Substitutions in a nanobody against a putative endonuclease from Pseudomonadota

Target sequence: MRDPIQPCVYILASRRNGTLYTGVTGDLVRRVALHRAATAGFCATYGVHRLVYFELLGRMEDAILREKRVKRWRRAWKLALIEGVNPGWEDLYQSLRTGDLNLAPFAAPPIRGDRRDALGPGPSPDQVRSRPG

Starting nanobody (VHH) sequence: EVQLVESGGRLVRTGGSLRLSCAASGFTSSIIAMGWFRQAPGKEREVVAAIHRVLYKTWHADSVKGRFTISRDNAKNTVYLQMNSLKPEDTAVYYCAARALIIRSSSTKDYWGQGTQVTVSS

The predicted pose of the binder on its target:
């Protein structure tokens, strides 16, 4: 049985603060590999090959709408989106393909006897509750 | 932050079937893998099955291969563990886990659910 598609919105860059390309796909690794191998088109022409941002969505319809919105954003907003999660502008492609995502890393992690401190309270109120003091 | 909620654990007879569910909520866009672990009394926690969301790969422990199947529903941010041909040795607390990629440090962060009890009677 085939695995279901995984809707993703992604951004490629030529370099830190370089030329950007926004896309949407159901198969992120395959799509980015095609971009990196292409000899024609926008990404090939401007050397836009670094995967600097991605987000996974549940439904393709939502990913398409998200990609359309992000494409229309001002450059400064796209930079803020990237730097919010990837301030080093690391190329994420290899981490997704070959990194430490071998399924064995889920093997038998240490049991923490104090799992009771895992985010037990309900949703945090806004930050002004702050106070605290 | 990510919250994981397991459900579906209960008492079943040997040879029975059961499906566990794990719904992920919160900031799930960086979660690249999910899986099921279990811990029987007096034993160390062990991995049962895992699924990679981007590489379309699944893995099952040898002890459950052919009997348990992990699957996912991306629209609901949910993974399932279908357990067939249950045996008394499958009795354990089953935990859902999720692994998020932490780009800033080229590392990962794991999130854990609180567990759901599965008991297989003779």
């Amino acid at each position: 049985m085939r695995d279901p598609i995984q809707p993703c919105v992604y951004i490629l860059a030529s370099r830190r603060n370089g030329t950007l390309y926004t896309g949407v796909t159901g198969d992120l690794v395959r799509r980015v590999a095609l971009h990196r191998a292409a000899t024609a088109g926008f990404c090939a022409t401007y050397g836009v090959h670094r995967l600097v941002y991605f987000e996974l969505l549940g439904r393709m319809e939502d990913a398409i709408l998200r990609e359309k919105r992000v494409k229309r954003w001002r450059r400064a907003w796209k930079l803020a989106l990237i730097e919010g999660v990837n301030p080093g502008w690391e190329d994420l492609y290899q981490s997704l393909r070959t990194g430490d995502l071998n399924l064995a890393p889920f093997a038998a992690p240490p049991i923490r006897g104090d799992r009771r401190d895992a985010l037990g309270p309900g949703p945090s109120p806004d930050q002004v509750r702050s106070r605290p003091g | 932050e990510v919250q994981l909620v397991e459900s579906g654990g209960r008492l079943v007879r040997t040879g029975g079937s059961l499906r566990l569910s794990c719904a992920a909520s919160g900031f799930t866009s960086s979660i690249i893998a999910m899986g099921w672990f279990r811990q029987a009394p007096g034993k160390e926690r062990e991995v049962v099955a895992a699924i990679h969301r981007v590489l379309y790969k699944t893995w099952h422990a040898d002890s459950v291969k052919g009997r348990f199947t992990i699957s996912r529903d991306n629209a609901k941010n949910t993974v399932y563990l279908q357990m067939n041909s249950l045996k008394p040795e499958d009795t354990a607390v089953y935990y859902c886990a999720a692994r998020a990629l932490i780009i800033r440090s080229s590392s990962t962060k794991d999130y854990w659910g609180q567990g759901t009890q599965v008991t297989v009677s003779s």

The site on the endonuclease takes in the N-terminal loop, the V52–L56 strand, the helices and loops from G84 onward, and the loop carrying F106. Numbering runs sequentially along each chain, without an antibody scheme. All structures and outcomes here are computed rather than measured, so real binding may differ. Each variant is compared with the parent sequence, meaning the best design up to that point.

V54I alters a CDR2 valine that rests against target L56 and L96. The modelled interface is essentially unchanged, and the parent sequence stays. Isoleucine keeps both contacts and reaches target F54, but the nanobody shifts and its Y56 loses packing against target Q6 and D27 and a hydrogen bond to the G26 backbone. The gain and losses may cancel.

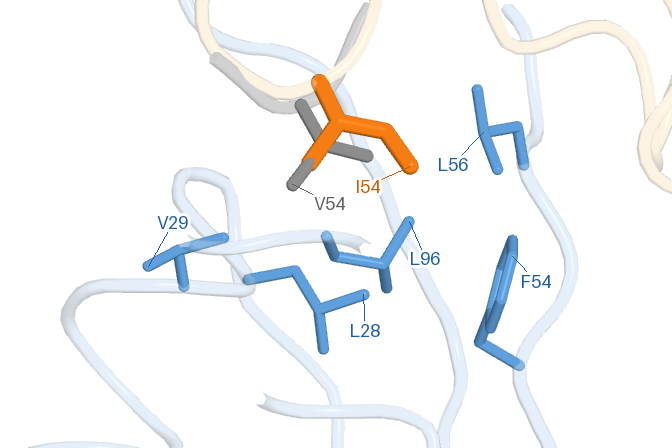
V54I, with the old side chain in gray, the new one in orange, and target residues including F54, L56 and L96 in blue. In every panel, a dashed line is a polar contact in that particular model; some don't hold up in repeat predictions, and the text doesn't count them.

S29I replaces a CDR1 serine that lies against target E55 and forms a backbone-to-backbone hydrogen bond with target L56. The modelled interface deteriorates, so serine is retained. No reliable pose emerges to show the new contacts. One possibility is that a side chain branching so near the backbone fits poorly beside the target strand.

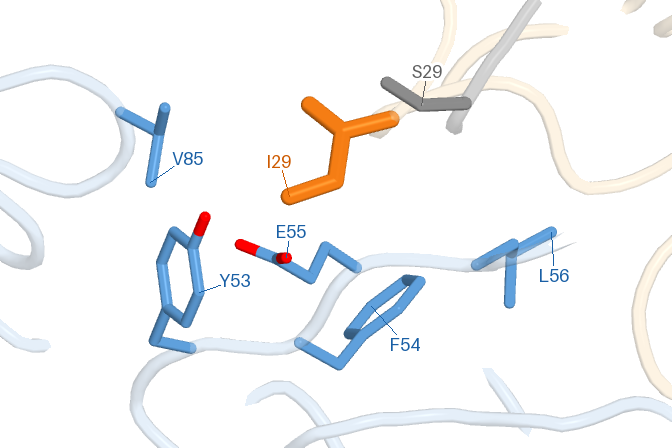
S29I beside target Y53, F54, E55 and L56.

In CDR3, I103F changes a residue touching target V85, N86 and L92. The modelled interface improves, and I103F enters the parent sequence. Phenylalanine holds those contacts and adds target Y53 and F54, while a shift in pose brings binder V54 against target V29. The ring probably fills this largely hydrophobic pocket more completely and gives its aromatic residues a partner.

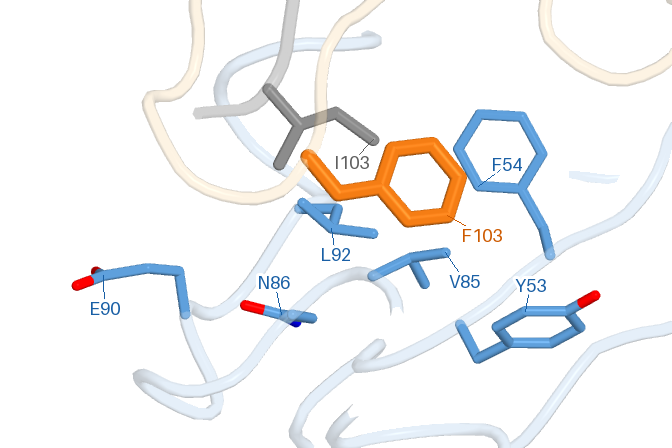
I103F among target Y53, F54, V85, N86 and L92.

L101V+D110I combines substitutions in CDR3, where binder L101 contacts target F54, and binder D110 touches target F106 and hydrogen bonds to the A107 backbone. The modelled interface deteriorates sharply, and neither is kept. The nanobody cannot be placed with confidence. Valine has less reach than leucine, and an isoleucine side chain cannot hydrogen bond, so either change or both could be responsible.

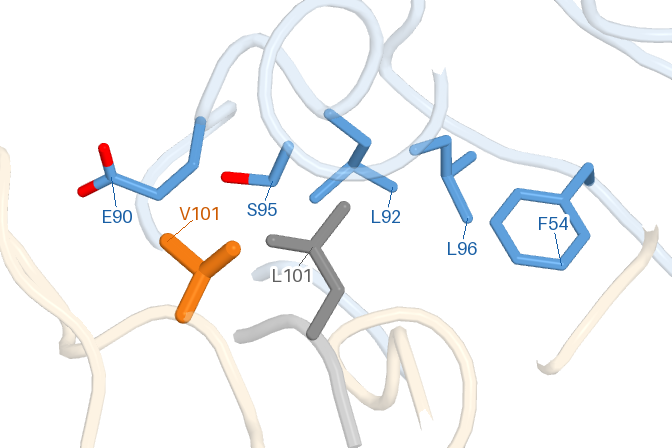
L101V with target F54, L92, S95 and L96.

T58R replaces a CDR2 threonine that has no consistent contact with the target. With arginine, the modelled interface improves, and this variant becomes the parent sequence. The new side chain forms a salt bridge with target D3. As the pose adjusts, binder Y56, R72 and A75 gain contacts with target D3, P4 and R59, respectively. A long, positively charged side chain appears to help secure the target's N-terminal loop.

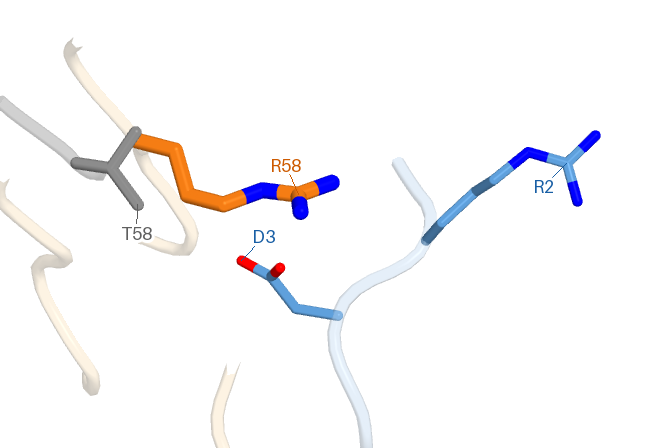
T58R near target R2 and D3.

V54Y puts an aromatic ring in place of the valine that now touches target L28, L56 and L96. The modelled interface deteriorates greatly, and valine stays. Tyrosine exchanges target L56 for F54, and the nanobody moves. Binder S29 trades its backbone pairing with target L56 for a different hydrogen bond, binder R53 loses its bond to target Q6, and binder I32 leaves target F54. Despite new contacts from binder H52 and L55, the ring seems too bulky to preserve the surrounding arrangement.

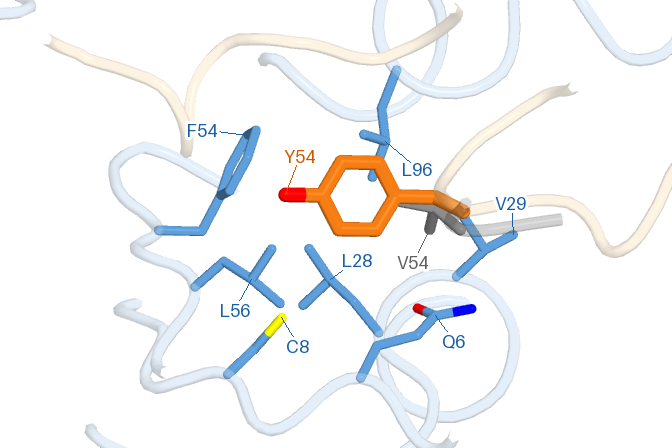
V54Y with target L28, F54, L56 and L96.

I102T changes a CDR3 isoleucine with no stable target partner. The result is a large deterioration of the modelled interface, and the variant is set aside. Threonine only grazes target V85. Binder R104 loses its backbone pairing with that valine, while binder S105 and S106 gain hydrogen bonds to target E90. Direct contacts explain little here, though isoleucine may help shape CDR3.

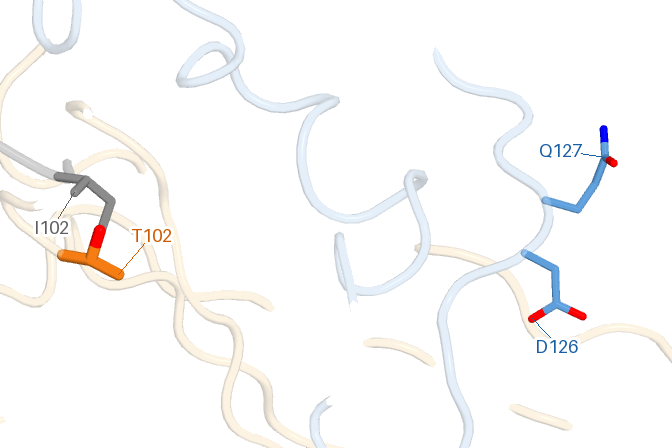
I102T with target D126 and Q127.

R53Q+R58K replaces both CDR2 arginines. Binder R53 hydrogen bonds to target Q6 and leans on L56, and binder R58 pairs with target D3. The modelled interface deteriorates markedly, so the arginines remain. Glutamine touches target Q6 without the hydrogen bond, lysine finds no lasting contact, and the shifted framework loses packing against target P4 and R59. Arginine's reach and hydrogen bonding may matter at either position, but this variant cannot separate them.

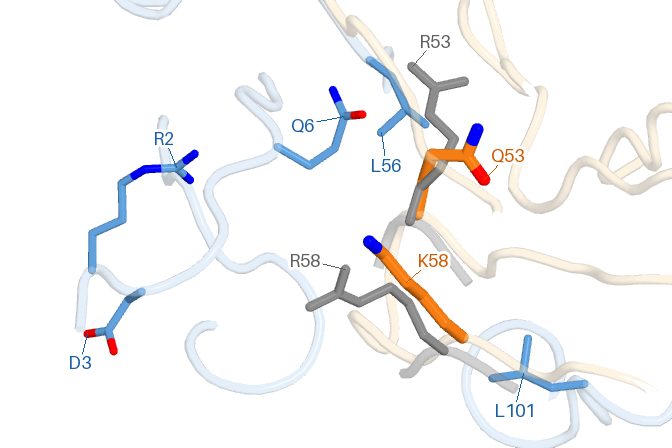
R53Q+R58K with target D3, Q6 and L56.

F103W enlarges the CDR3 ring that sits among target Y53, F54, V85, N86 and L92. Here the modelled interface deteriorates steeply, leaving the parent sequence as it is. Tryptophan keeps these neighbours except for N86. That modest difference hardly accounts for the outcome, although the larger ring may fit the pocket awkwardly.

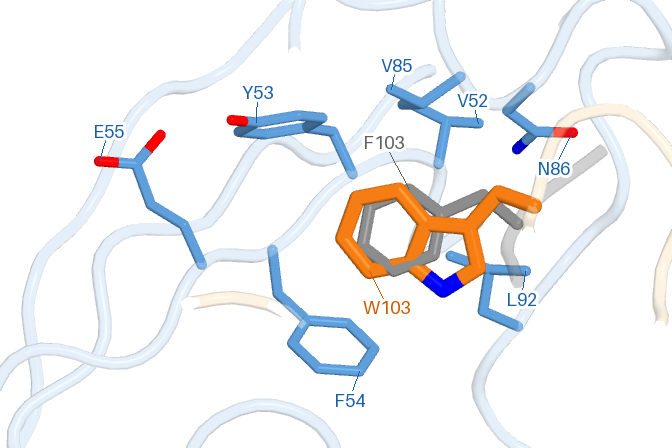
F103W among target Y53, F54, V85, N86 and L92.

R99Y exchanges a CDR3 arginine lying against target F106. The modelled interface deteriorates substantially, and arginine is kept. Tyrosine still touches F106, but the pose changes and binder A75 parts from target R59. The contacts offer no clear explanation for so large an effect.

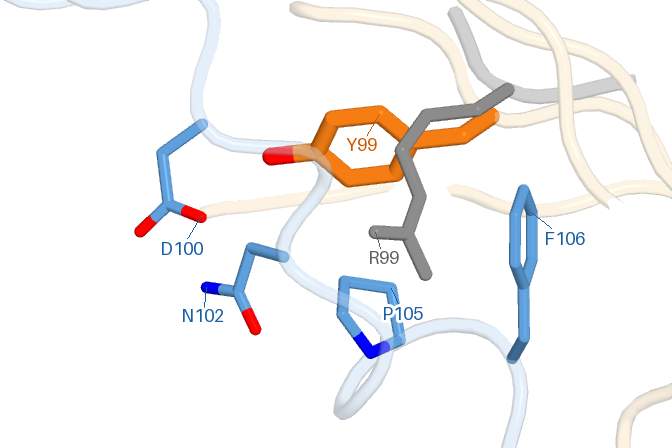
R99Y near target D100, P105 and F106.

S29M lengthens the CDR1 residue that touches target E55 and pairs with the L56 backbone. The modelled interface holds about level, and the substitution is not carried forward. Methionine preserves both interactions and reaches target Y53, while binder V54 meets target V29 in the adjusted pose. A flexible, unbranched chain seems to be accommodated without offering an advantage.

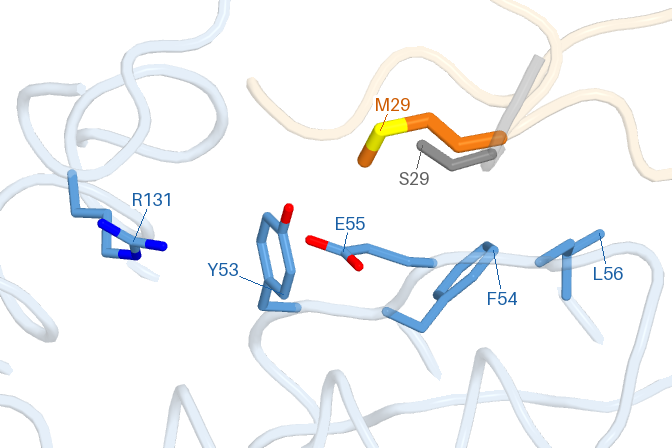
S29M beside target Y53, E55 and L56.

F103E+S106T alters the CDR3 phenylalanine contacting target Y53, F54, V85, N86 and L92, along with a serine hydrogen bonded to target S95. A severe deterioration of the modelled interface follows, and the pair is dropped. There is no dependable pose to inspect. Placing a negative charge in a hydrophobic pocket is a plausible cause, although F103E is not tested alone.

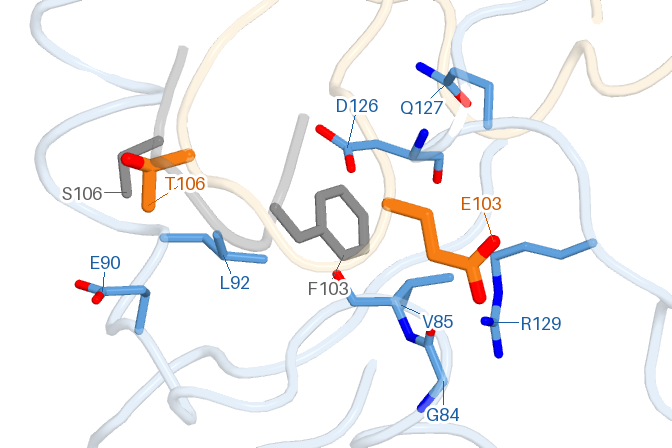
F103E+S106T laid onto the pose of the parent sequence, with target V85, E90 and L92.

H52N+S106T changes a CDR2 histidine touching target L101, together with the same serine bonded to target S95. The modelled interface improves, and both substitutions join the parent sequence. Asparagine contacts target L103, and threonine contacts target E90. In the new pose, binder V54 leaves target L96 and gains V29, while binder L55 meets target V29 and D100. The benefit may come from this reseating of the loops, and neither substitution can be credited individually.

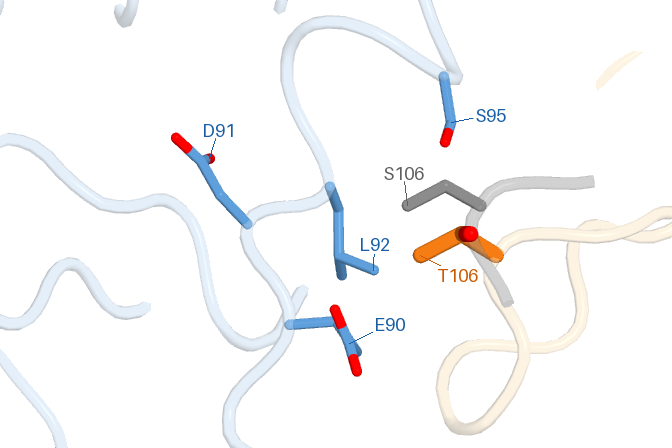
S106T with target E90, D91, L92 and S95.

A97I enlarges a CDR3 alanine in contact with target F106. This makes little difference to the modelled interface, and alanine stays. Isoleucine touches the same residue, while a shift in pose rearranges polar contacts. Binder R45 and R72 gain hydrogen bonds to the target backbone at P109 and P4, but binder K57, R58 and R72 lose polar links to target D100, M1 and Q6, respectively. These changes plausibly offset each other.

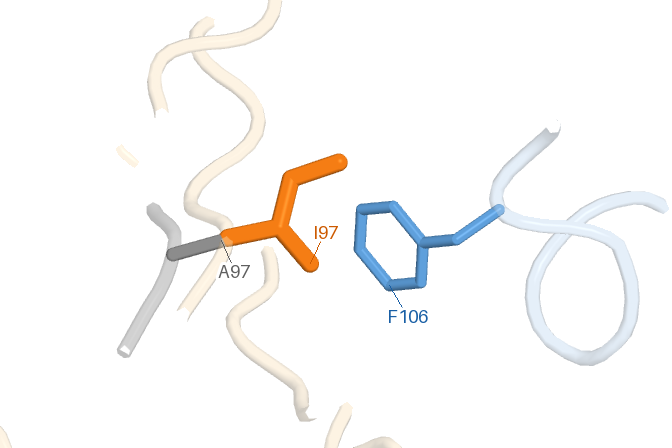
A97I next to target F106.

R53N shortens the CDR2 side chain that hydrogen bonds to target Q6 and rests on L56. The modelled interface deteriorates strongly, so the substitution is rejected. Asparagine only brushes Q6. The nanobody moves, and its S29 loses both target E55 and the backbone pairing with L56, which binder S30 contacts instead. Arginine's length probably lets it span the N-terminal loop and the strand, helping to keep CDR1 aligned.

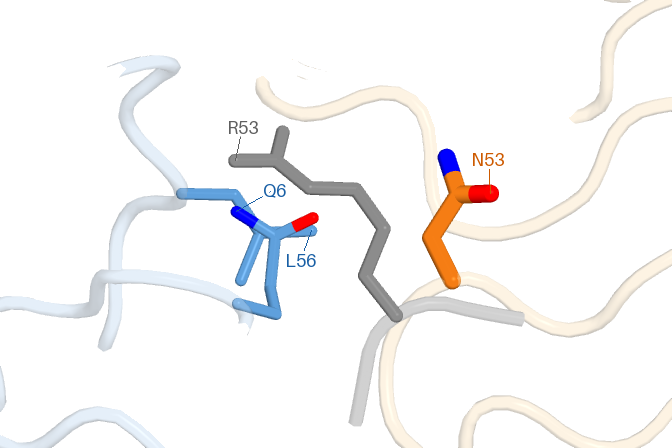
R53N with target Q6 and L56.

S29W places a large ring at the CDR1 position that contacts target E55 and the L56 backbone. The modelled interface deteriorates, and the parent sequence stands. Tryptophan keeps both interactions and adds target F54 and V85. The shifted pose gains some contacts elsewhere, but binder L55 leaves target D100 and binder R72 loses its hydrogen bond to target Q6. Accommodating the ring may cost more than its extra packing returns.

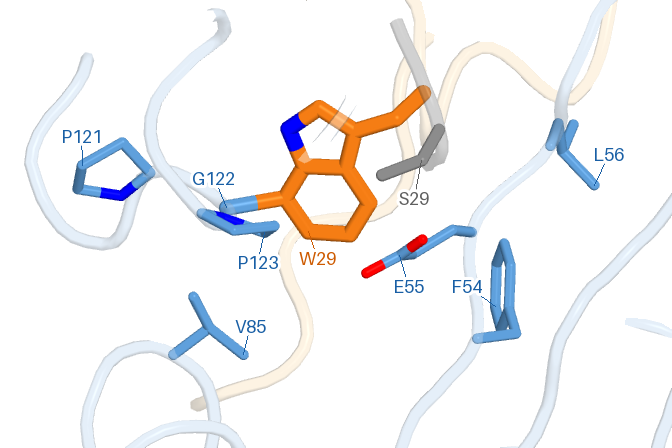
S29W with target F54, E55, L56 and V85.

The best design overall carries H52N+T58R+I103F+S106T. Its modelled interface is greatly improved over the starting one and is predicted with confidence.

Final nanobody sequence: EVQLVESGGRLVRTGGSLRLSCAASGFTSSIIAMGWFRQAPGKEREVVAAINRVLYKRWHADSVKGRFTISRDNAKNTVYLQMNSLKPEDTAVYYCAARALIFRSTSTKDYWGQGTQVTVSS

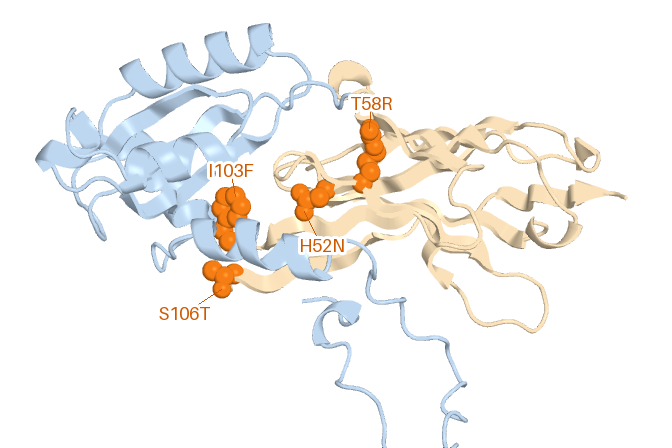
The final complex, with the target in pale blue, the nanobody in pale orange, and the side chains from H52N+T58R+I103F+S106T as orange spheres.

Against this target, the predictions favor closely fitted hydrophobic side chains supported by long polar ones. Phenylalanine is the best residue tried at binder position 103, facing target Y53, F54, V85 and L92, with binder L101 packing nearby. Arginine is favored at binder positions 53 and 58, where it reaches target Q6 and D3. Binder position 54 suits valine or isoleucine, and position 29 suits serine or flexible methionine, with its backbone paired to target L56. Target F106 is enclosed by binder A33, F37, A97 and R99, and binder D110 holds the adjacent backbone.

On the binder, the predictions argue against tyrosine at 54 or 99, tryptophan at 29 or 103, isoleucine at 29, asparagine at 53 and threonine at 102, as well as the combinations L101V+D110I, R53Q+R58K and F103E+S106T. They favor added size where it matches the available pocket or reaches a charged partner, and touching more of the target is not enough by itself.